# Shaping a minibinder for a DUF4833 protein

The target was a DUF4833 domain-containing protein from Myxococcaceae.

Target sequence: MTWLRNAVVAVLTAFCALAATEASAQTTPSAFFLSRSENRNQVHYALRVDESCRPVGTQPVFVYWRMLERGESEVEDLLGVEQPVYGLDGTQQVEATADGWKVRIRLRAFPERPIDITTSTARGQCTVQAWTRVGAHVAQLEHIFVKTSWPFSVDFVRLDGTGPDGHPVTELVRSRD

Starting binder: MKYLTKTSRLLFTGIPPLTILRKLYHIMKENVEGFSVEEFDAWAKQVVRDIMVEQFGEENYVE

Computed backbone of the complex, before any changes:
């Protein structure tokens, strides 16, 4: 009878290992996005997490295009030439919180306004949110809008989010020339 | 070292050449046999550098 029990355990163990392998990779929705007045395309900032909603690696936040002018599901990598404008600095600061994780990032083009991306697990679901100062308050950052004028001017950068009271908040950041 | 005001605006700008370069990238990727993203990117970096140095001076551009 012993050999039959060992055979059943081995089969169950192998089956569980295959199932775990198939479910090992997870991604989350983007935490916030950036758009520009020239077109409909969007730059998205998203977090790689494991099955426990923990940020993966030393650079867990990644950046990609959603090419809405080419199609609703068209995503592409940044080009290297685009990194100074849309990319992140090389250091992402990861720390645990009471109910999840926090990753602090800086945009290469706007390093003076750090952004925190938080995770939390509720009802078995990993949620991801971005936070930064918007006006007088730390708010949930949803969107950065860049208003441009030909050929090289930024008229303003607008931060859009949701404040502590659940109402929309916005901040206009202007060039200081 | 913090970026200078002009450099900071450039790094967060909608540099119209980058938007044009992205459109050109799609055209070339779809139509040029043997297209290399790495070669395109190296060329595009040089183009952006040349434009920015001409418009803003070398001391104000950081890759």
């Amino acid at each position: 009878m012993t050999w039959l029990r060992n055979a059943v355990v081995a089969v169950l163990t192998a089956f569980c290992a295959l199932a775990a392998t198939e479910a090992s990779a997870q991604t989350t929705p983007s935490a916030f996005f950036l758009s520009r007045s020239e077109n409909r395309n969007q730059v998205h900032y998203a977090l790689r997490v494991d099955e426990s909603c923990r940020p993966v690696g030393t650079q867990p936040v990644f950046v990609y295009w959603r090419m809405l002018e080419r199609g609703e599901s068209e995503v592409e990598d940044l080009l290297g030439v685009e990194q100074p404008v849309y990319g992140l600095d090389g250091t992402q600061q990861v720390e645990a919180t009471a109910d999840g994780w926090k990753v602090r990032i800086r945009l290469r083009a706007f390093p003076e306004r750090p952004i925190d991306i938080t995770t939390s697990t509720a009802r078995g679901q990993c949620t991801v949110q971005a936070w930064t100062r918007v006006g007088a308050h730390v708010a949930q950052l949803e969107h950065i809008f860049v208003k441009t004028s030909w050929p090289f001017s930024v008229d303003f950068v607008r931060l859009d989010g949701t404040g502590p009271d659940g109402h929309p908040v916005t901040e206009l950041v202007r060039s200081r020339d | 070292m913090k970026y200078l005001t002009k450099t900071s605006r450039l790094l967060f700008t909608g540099i119209p050449p980058l938007t044009i370069l992205r459109k050109l990238y799609h055209i070339m990727k779809e139509n040029v046999e043997g297209f290399s993203v790495e070669e395109f990117d190296a060329w595009a970096k040089q183009v952006v550098r040349d434009i920015m140095v001409e418009q803003f001076g070398e001391e104000n551009y950081v890759e």

Every structure and binding outcome here was computed, and none was measured.

## The first helix and the target's charged loop

We begin with binder Arg22 to Tyr, which was expected to reduce affinity sharply. From the first helix, arginine had formed salt bridges with target Glu76 and Glu82, hydrogen-bonded to the Asp77 backbone and rested against Met67 and Leu79. The variant could not be placed reliably, perhaps because a neutral ring cannot replace that charge pairing. The starting design remained our template, the best design so far.

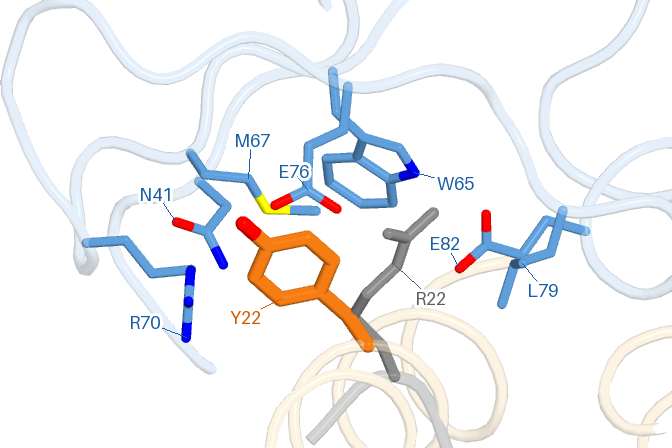
Binder Arg22 to Tyr, laid onto the earlier pose, with the old side chain gray, the new one orange and target residues, including Glu76 and Glu82, blue. Only one of the repeated predictions is pictured each time, with dashes for its possible hydrogen bonds; the text counts only contacts that most of the models share.

Farther along the helix, binder Glu30 to Gln left predicted affinity about the same. Glutamate had paired with target Arg70, whereas glutamine found no lasting partner. That salt bridge seemed dispensable, and the template stayed as it was.

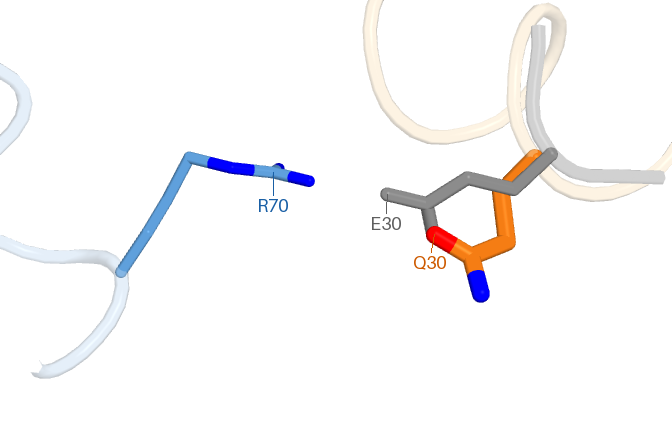
Binder Glu30 to Gln, with target Arg70.

## Both helices, along target residues 67 to 81

In the second helix, binder Asp41 to Tyr was expected to reduce affinity greatly and was discarded. Aspartate had hydrogen-bonded to the backbone of target Gly80 and Val81; with tyrosine, no dependable binding arrangement emerged. A small carboxylate suits the exposed amides at the start of a helix, a role that a bulky ring probably could not fill.

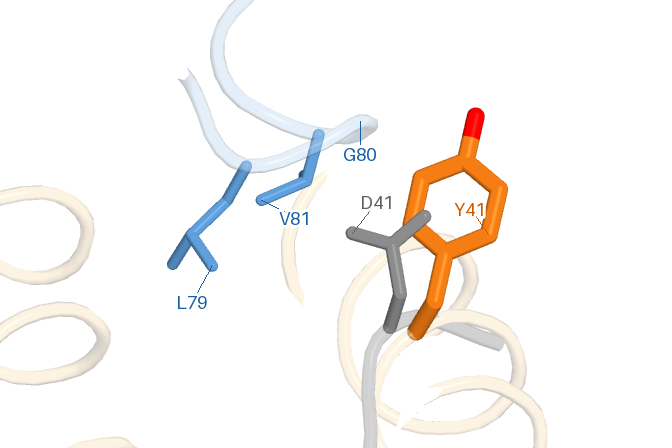
Binder Asp41 to Tyr, with target Leu79, Gly80 and Val81.

Back on the first helix, binder His26 to Lys was expected to enhance affinity, and this variant became the template. Histidine had touched target Met67 and Arg70 and hydrogen-bonded to Glu76. Lysine formed salt bridges with Glu72, Glu74 and Glu76, suggesting that a flexible positive side chain suited this acidic loop. The binder also shifted, bringing its Tyr3 against target Arg174 and Arg176, and its Leu4 against target Phe110.

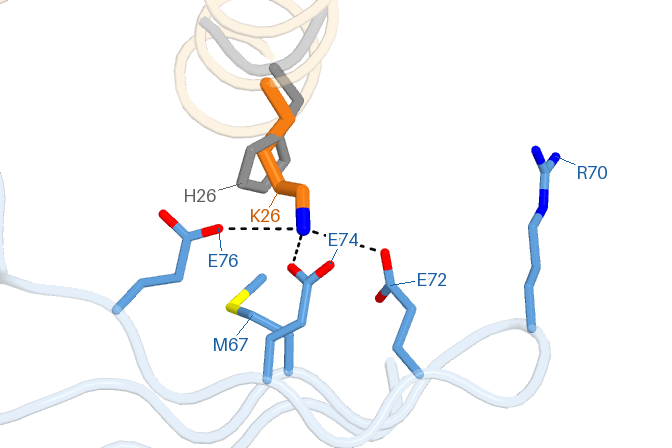
Binder His26 to Lys, with target Glu72, Glu74 and Glu76.

## The binder's N-terminal loop

What about binder Lys2 to Tyr? Predicted affinity fell, so lysine stayed. It had only grazed target Leu172, Val173 and Arg174, and tyrosine merely brushed Arg108. But the pose moved: binder Tyr3 and Leu4 lost their new contacts, while binder Leu11 met target Phe110 and Val157.

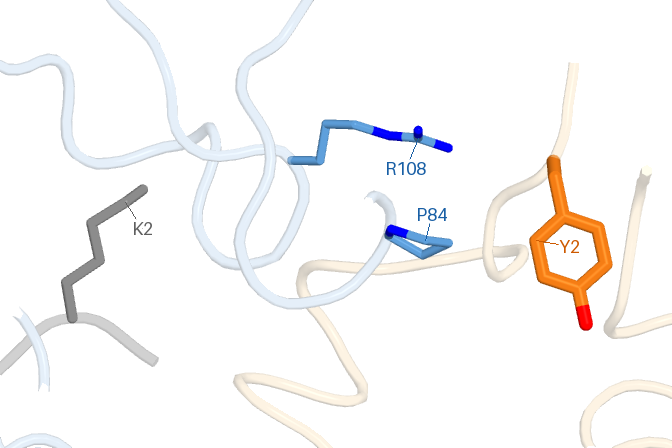
Binder Lys2 to Tyr, with target Pro84 and Arg108 and the old binder laid onto the new pose.

Binder Lys2 to Trp was also expected to reduce affinity and was set aside. Tryptophan lay against target Pro84, yet the binder again shifted, gaining contacts through Leu11 and losing those of Tyr3 and Leu4. Both aromatic changes may have cost more by displacing their neighbors than they returned.

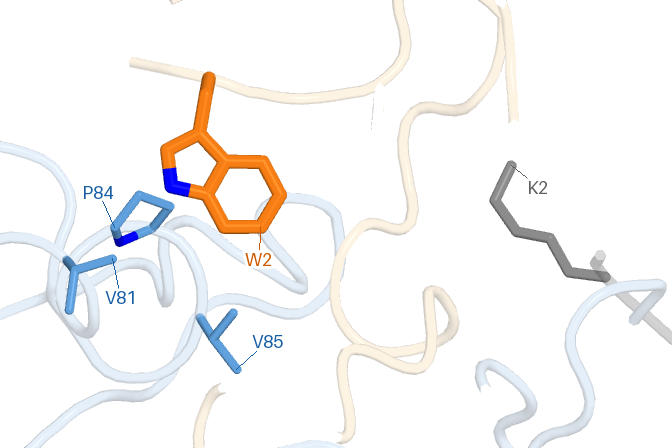
Binder Lys2 to Trp, with target Val81, Pro84 and Val85 and the old binder laid onto the new pose.

## The first helix and the surface around target Phe152

The next variant combined binder Thr13 to Ser, Pro17 to Ile and Glu30 to Asp. It was expected to enhance affinity greatly and became the template. Threonine had touched target Phe152 and hydrogen-bonded to its backbone; serine sat against Ser153 instead. Isoleucine kept proline's contact with target Phe152 and added Trp150. Glutamate had been near the like-charged target Glu74, while aspartate had no persistent contact. Better packing, a more regular helix without proline and less repulsion could each have helped, but we cannot separate them.

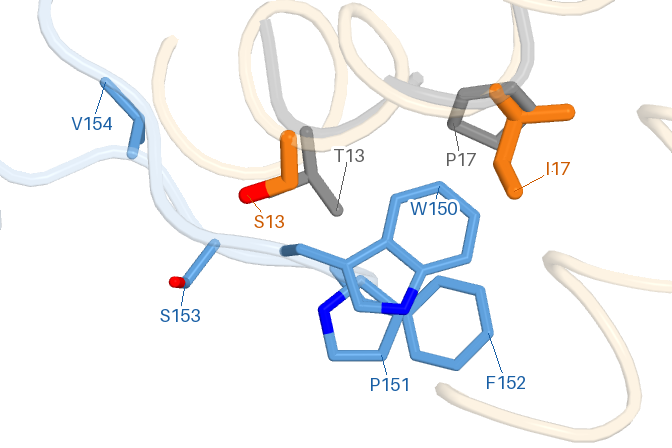
Binder Thr13 to Ser and Pro17 to Ile, with target Trp150, Phe152 and Ser153.

Then came binder Arg9 to Tyr with Gly14 to Arg, a pair expected to enhance affinity. Tyrosine kept the old contacts with target Val154 and Ser175, added Ser153 and hydrogen-bonded to the Val154 backbone. It also removed a positive charge near target Arg176. The new Arg14 reached target Val85, where glycine had made no stable contact. Either change might have been responsible, and both entered the template.

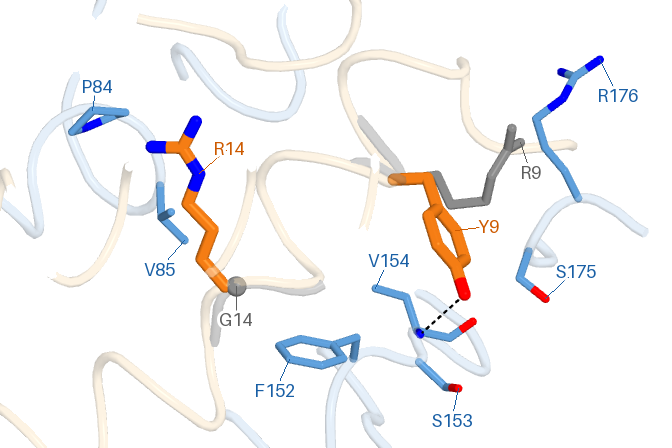
Binder Arg9 to Tyr and Gly14 to Arg, with target Val85, Ser153, Val154 and Arg176.

## Around target Leu79 and Glu82

Pairing binder Arg22 to Ile with Gln55 to Tyr brought a steep drop in predicted affinity, and neither was kept. Arginine had lain against target Trp65 and Met67, bonded to the Asp77 backbone and paired with Glu82. Glutamine, in the second helix, had touched target Phe152. The variant had no trustworthy pose; the lost charge was a plausible cause, though not an isolated one.

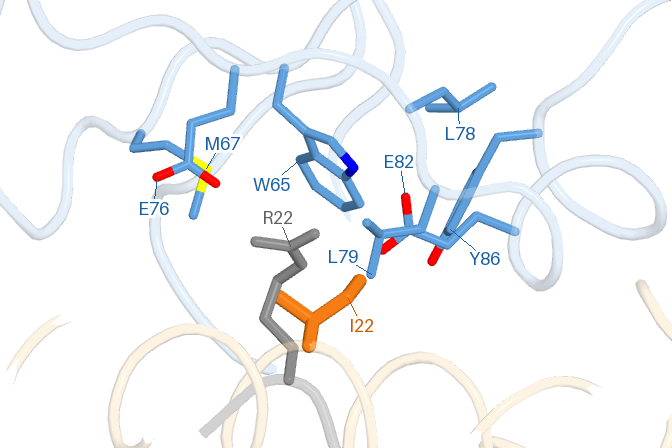
Binder Arg22 to Ile, with target Trp65, Met67 and Glu82.

With binder Arg22 to Lys, affinity was expected to hold steady. Lysine preserved the packing against target Trp65 and Met67 and the salt bridge to Glu82. It lost the Asp77 hydrogen bond but paired with Glu76. Either long, positive side chain apparently served, and the template kept arginine.

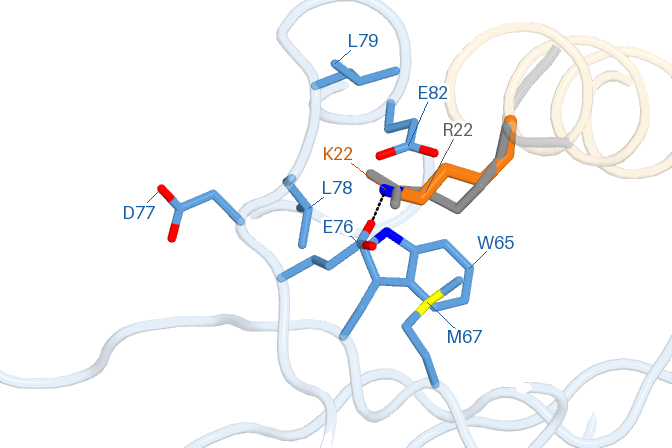
Binder Arg22 to Lys, with target Trp65, Met67, Glu76 and Glu82.

Now consider binder Arg22 to Ala. This change was expected to reduce affinity severely and was not adopted. Alanine scarcely reached target Glu82, the pose shifted, and binder Leu4, Tyr9 and Phe12 lost interactions with target Val154. Alongside the tyrosine and lysine results, this suggested that reach and positive charge at position 22 held much of the binder in place.

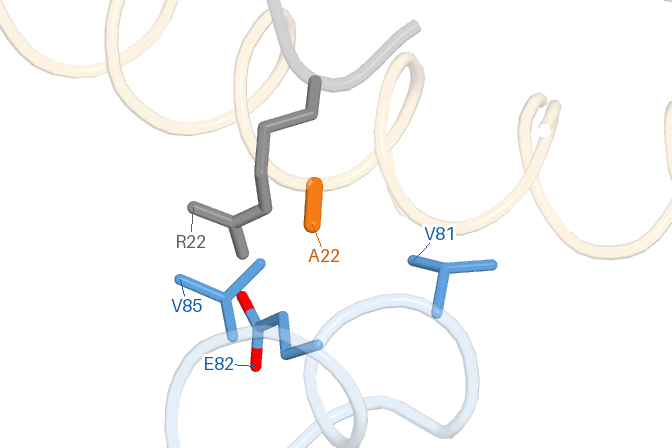
Binder Arg22 to Ala, with target Val81, Glu82 and Val85 and the old binder laid onto the new pose.

One helical turn away, binder Tyr25 to Met produced a large predicted loss of affinity, so tyrosine stayed. Its ring had rested on target Leu79, and the methionine variant could not be positioned with confidence. That contact alone hardly explained so large an effect.

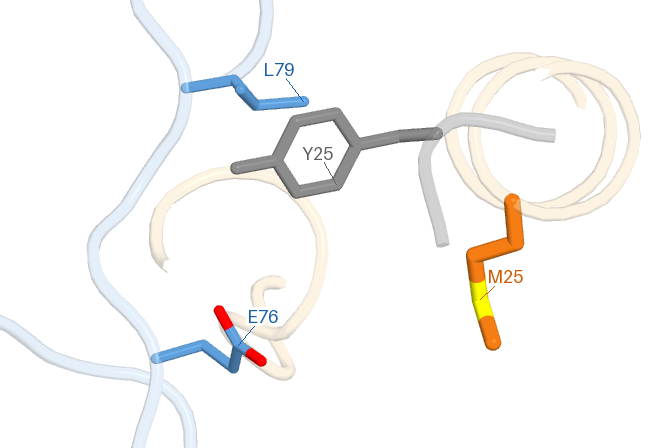
Binder Tyr25 to Met, laid onto the earlier pose, with target Glu76 and Leu79.

Together, binder Arg22 to Ala and Gln55 to Glu were expected to reduce affinity greatly and were dropped. No reliable pose showed what became of the contacts around target Glu82 and Phe152. Alanine had been very costly by itself, so we learned little about the glutamate.

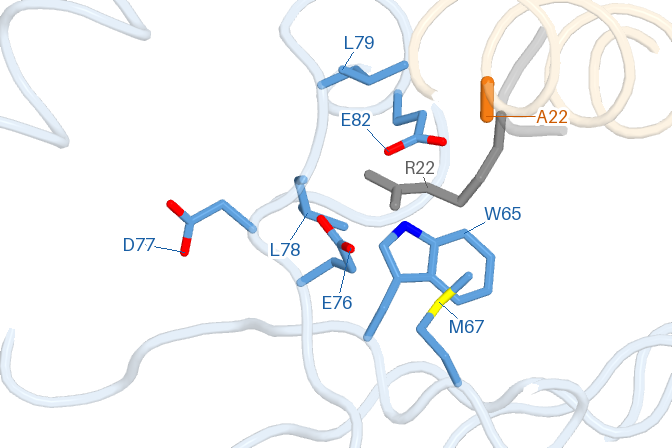
Binder Arg22 to Ala, with target Trp65, Met67, Asp77 and Glu82.

## The terminal loops and the helical faces

At the binder's two ends, Thr5 to Asn and Glu63 to Ser made little difference to predicted affinity. Asparagine kept threonine's contact with target Glu112 and added a hydrogen bond. Position 63 still bonded to target Arg108 through its backbone, which presumably needed no particular side chain. The template was unchanged.

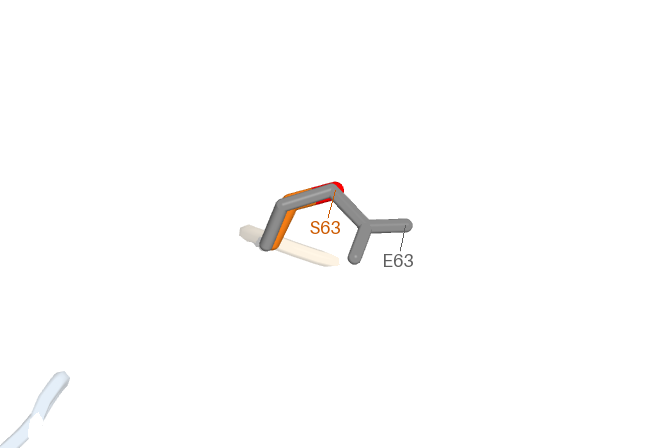
Binder Glu63 to Ser, with no target residue near enough to be drawn.

Another variant carried binder Lys2 to Glu, Tyr9 to Arg and Val37 to Ile. Expected affinity stayed level, and none was retained. Position 2 traded its salt bridge with target Glu171 for bridges to Arg113 and Arg133, keeping its backbone bond to Arg174 but placing a negative charge near Glu171. Arginine at position 9 only skimmed target Val154 and Ser175, and either residue at 37 just brushed target Leu79. Gains and losses may have cancelled.

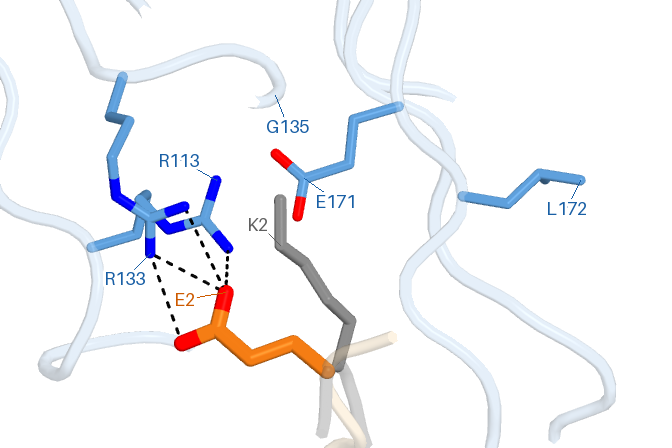
Binder Lys2 to Glu, with target Arg113, Arg133 and Glu171.

Binder Lys2 to Gln with Ile20 to Arg was expected to leave affinity much as it was, so the template stood. Glutamine gave up the bridge to target Glu171, touched Val173 and kept the backbone bond to Arg174. Arginine maintained isoleucine's contact with target Trp150 and paired with Glu38, possibly offsetting the lost bridge.

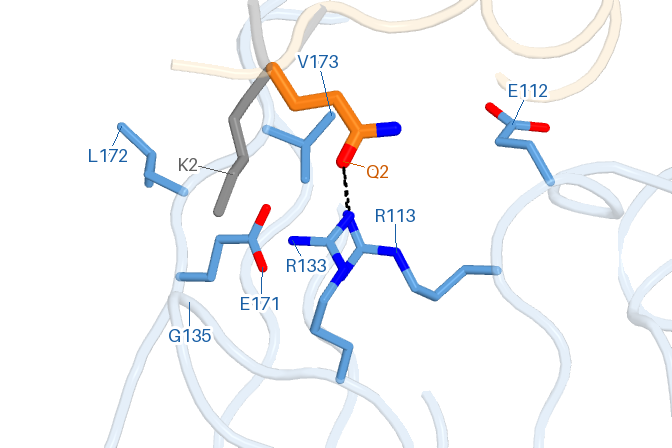
Binder Lys2 to Gln, with target Glu171, Leu172 and Val173.

Combining binder Lys2 to Glu with Arg14 to Gln gave no clear change in predicted affinity, and neither was carried forward. Glutamate again paired with target Arg113 and Arg133, while glutamine lay against Val85 as arginine had. In this combination, at least, position 14 did not seem to need a charge.

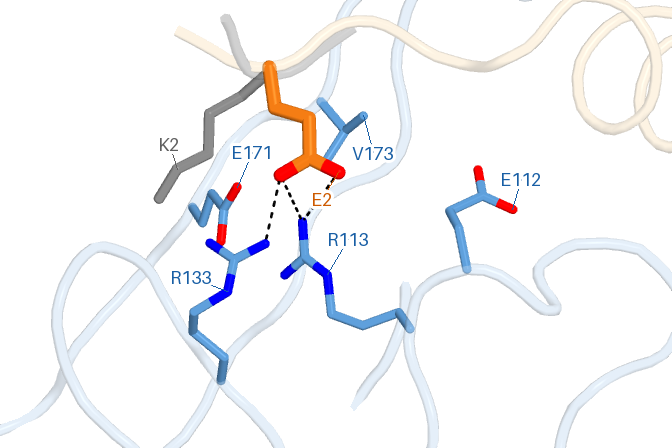
Binder Lys2 to Glu, with target Arg113, Arg133 and Glu171 and the old binder laid onto the new pose.

## The whole interface

The best design overall carried Arg9 to Tyr, Thr13 to Ser, Gly14 to Arg, Pro17 to Ile, His26 to Lys and Glu30 to Asp. Its interface was modelled with confidence, and the changes together were expected to enhance affinity greatly over the start.

Final binder: MKYLTKTSYLLFSRIPILTILRKLYKIMKDNVEGFSVEEFDAWAKQVVRDIMVEQFGEENYVE

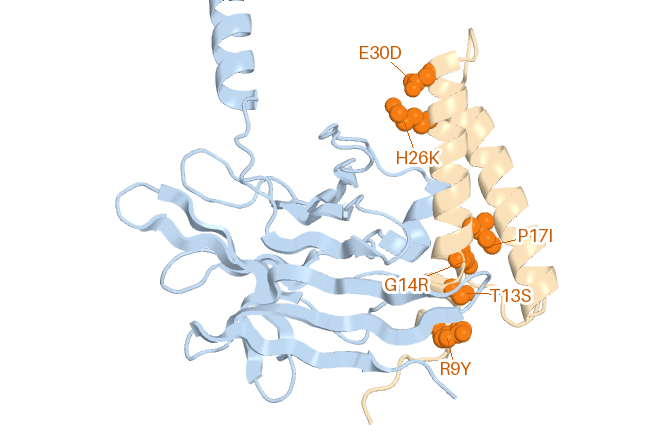
The final complex, with the target pale blue, the binder pale orange and side chains that differ from the start as orange spheres.

So what did this target want from a binder? The predictions favored a long, positive side chain at binder position 22, arginine or lysine, reaching target Glu82, and lysine at 26 facing the acidic loop. They also favored keeping binder Tyr25 against target Leu79, and binder Asp41 at the backbone of target Gly80 and Val81.

The modelled interface rested on nonpolar packing too. Binder Leu4 and Phe12, never varied, met target Phe110, Val154 and Val157, while binder Ile17 and the second helix met target Phe152. Ile17 was favored only alongside Ser13 and Asp30, and Tyr9 only alongside Arg14. Binder position 2 accepted lysine or, in combined variants, glutamate or glutamine, each keeping the backbone bond to target Arg174.

The predictions argued against neutral replacements at binder position 22, methionine at 25, tyrosine at 41 and, on the earlier template, aromatic rings at 2. A new salt bridge or hydrogen bond did not reliably raise predicted affinity, and every loss came with a shifted or uncertain pose, so each new contact was best judged by what happened across the whole interface.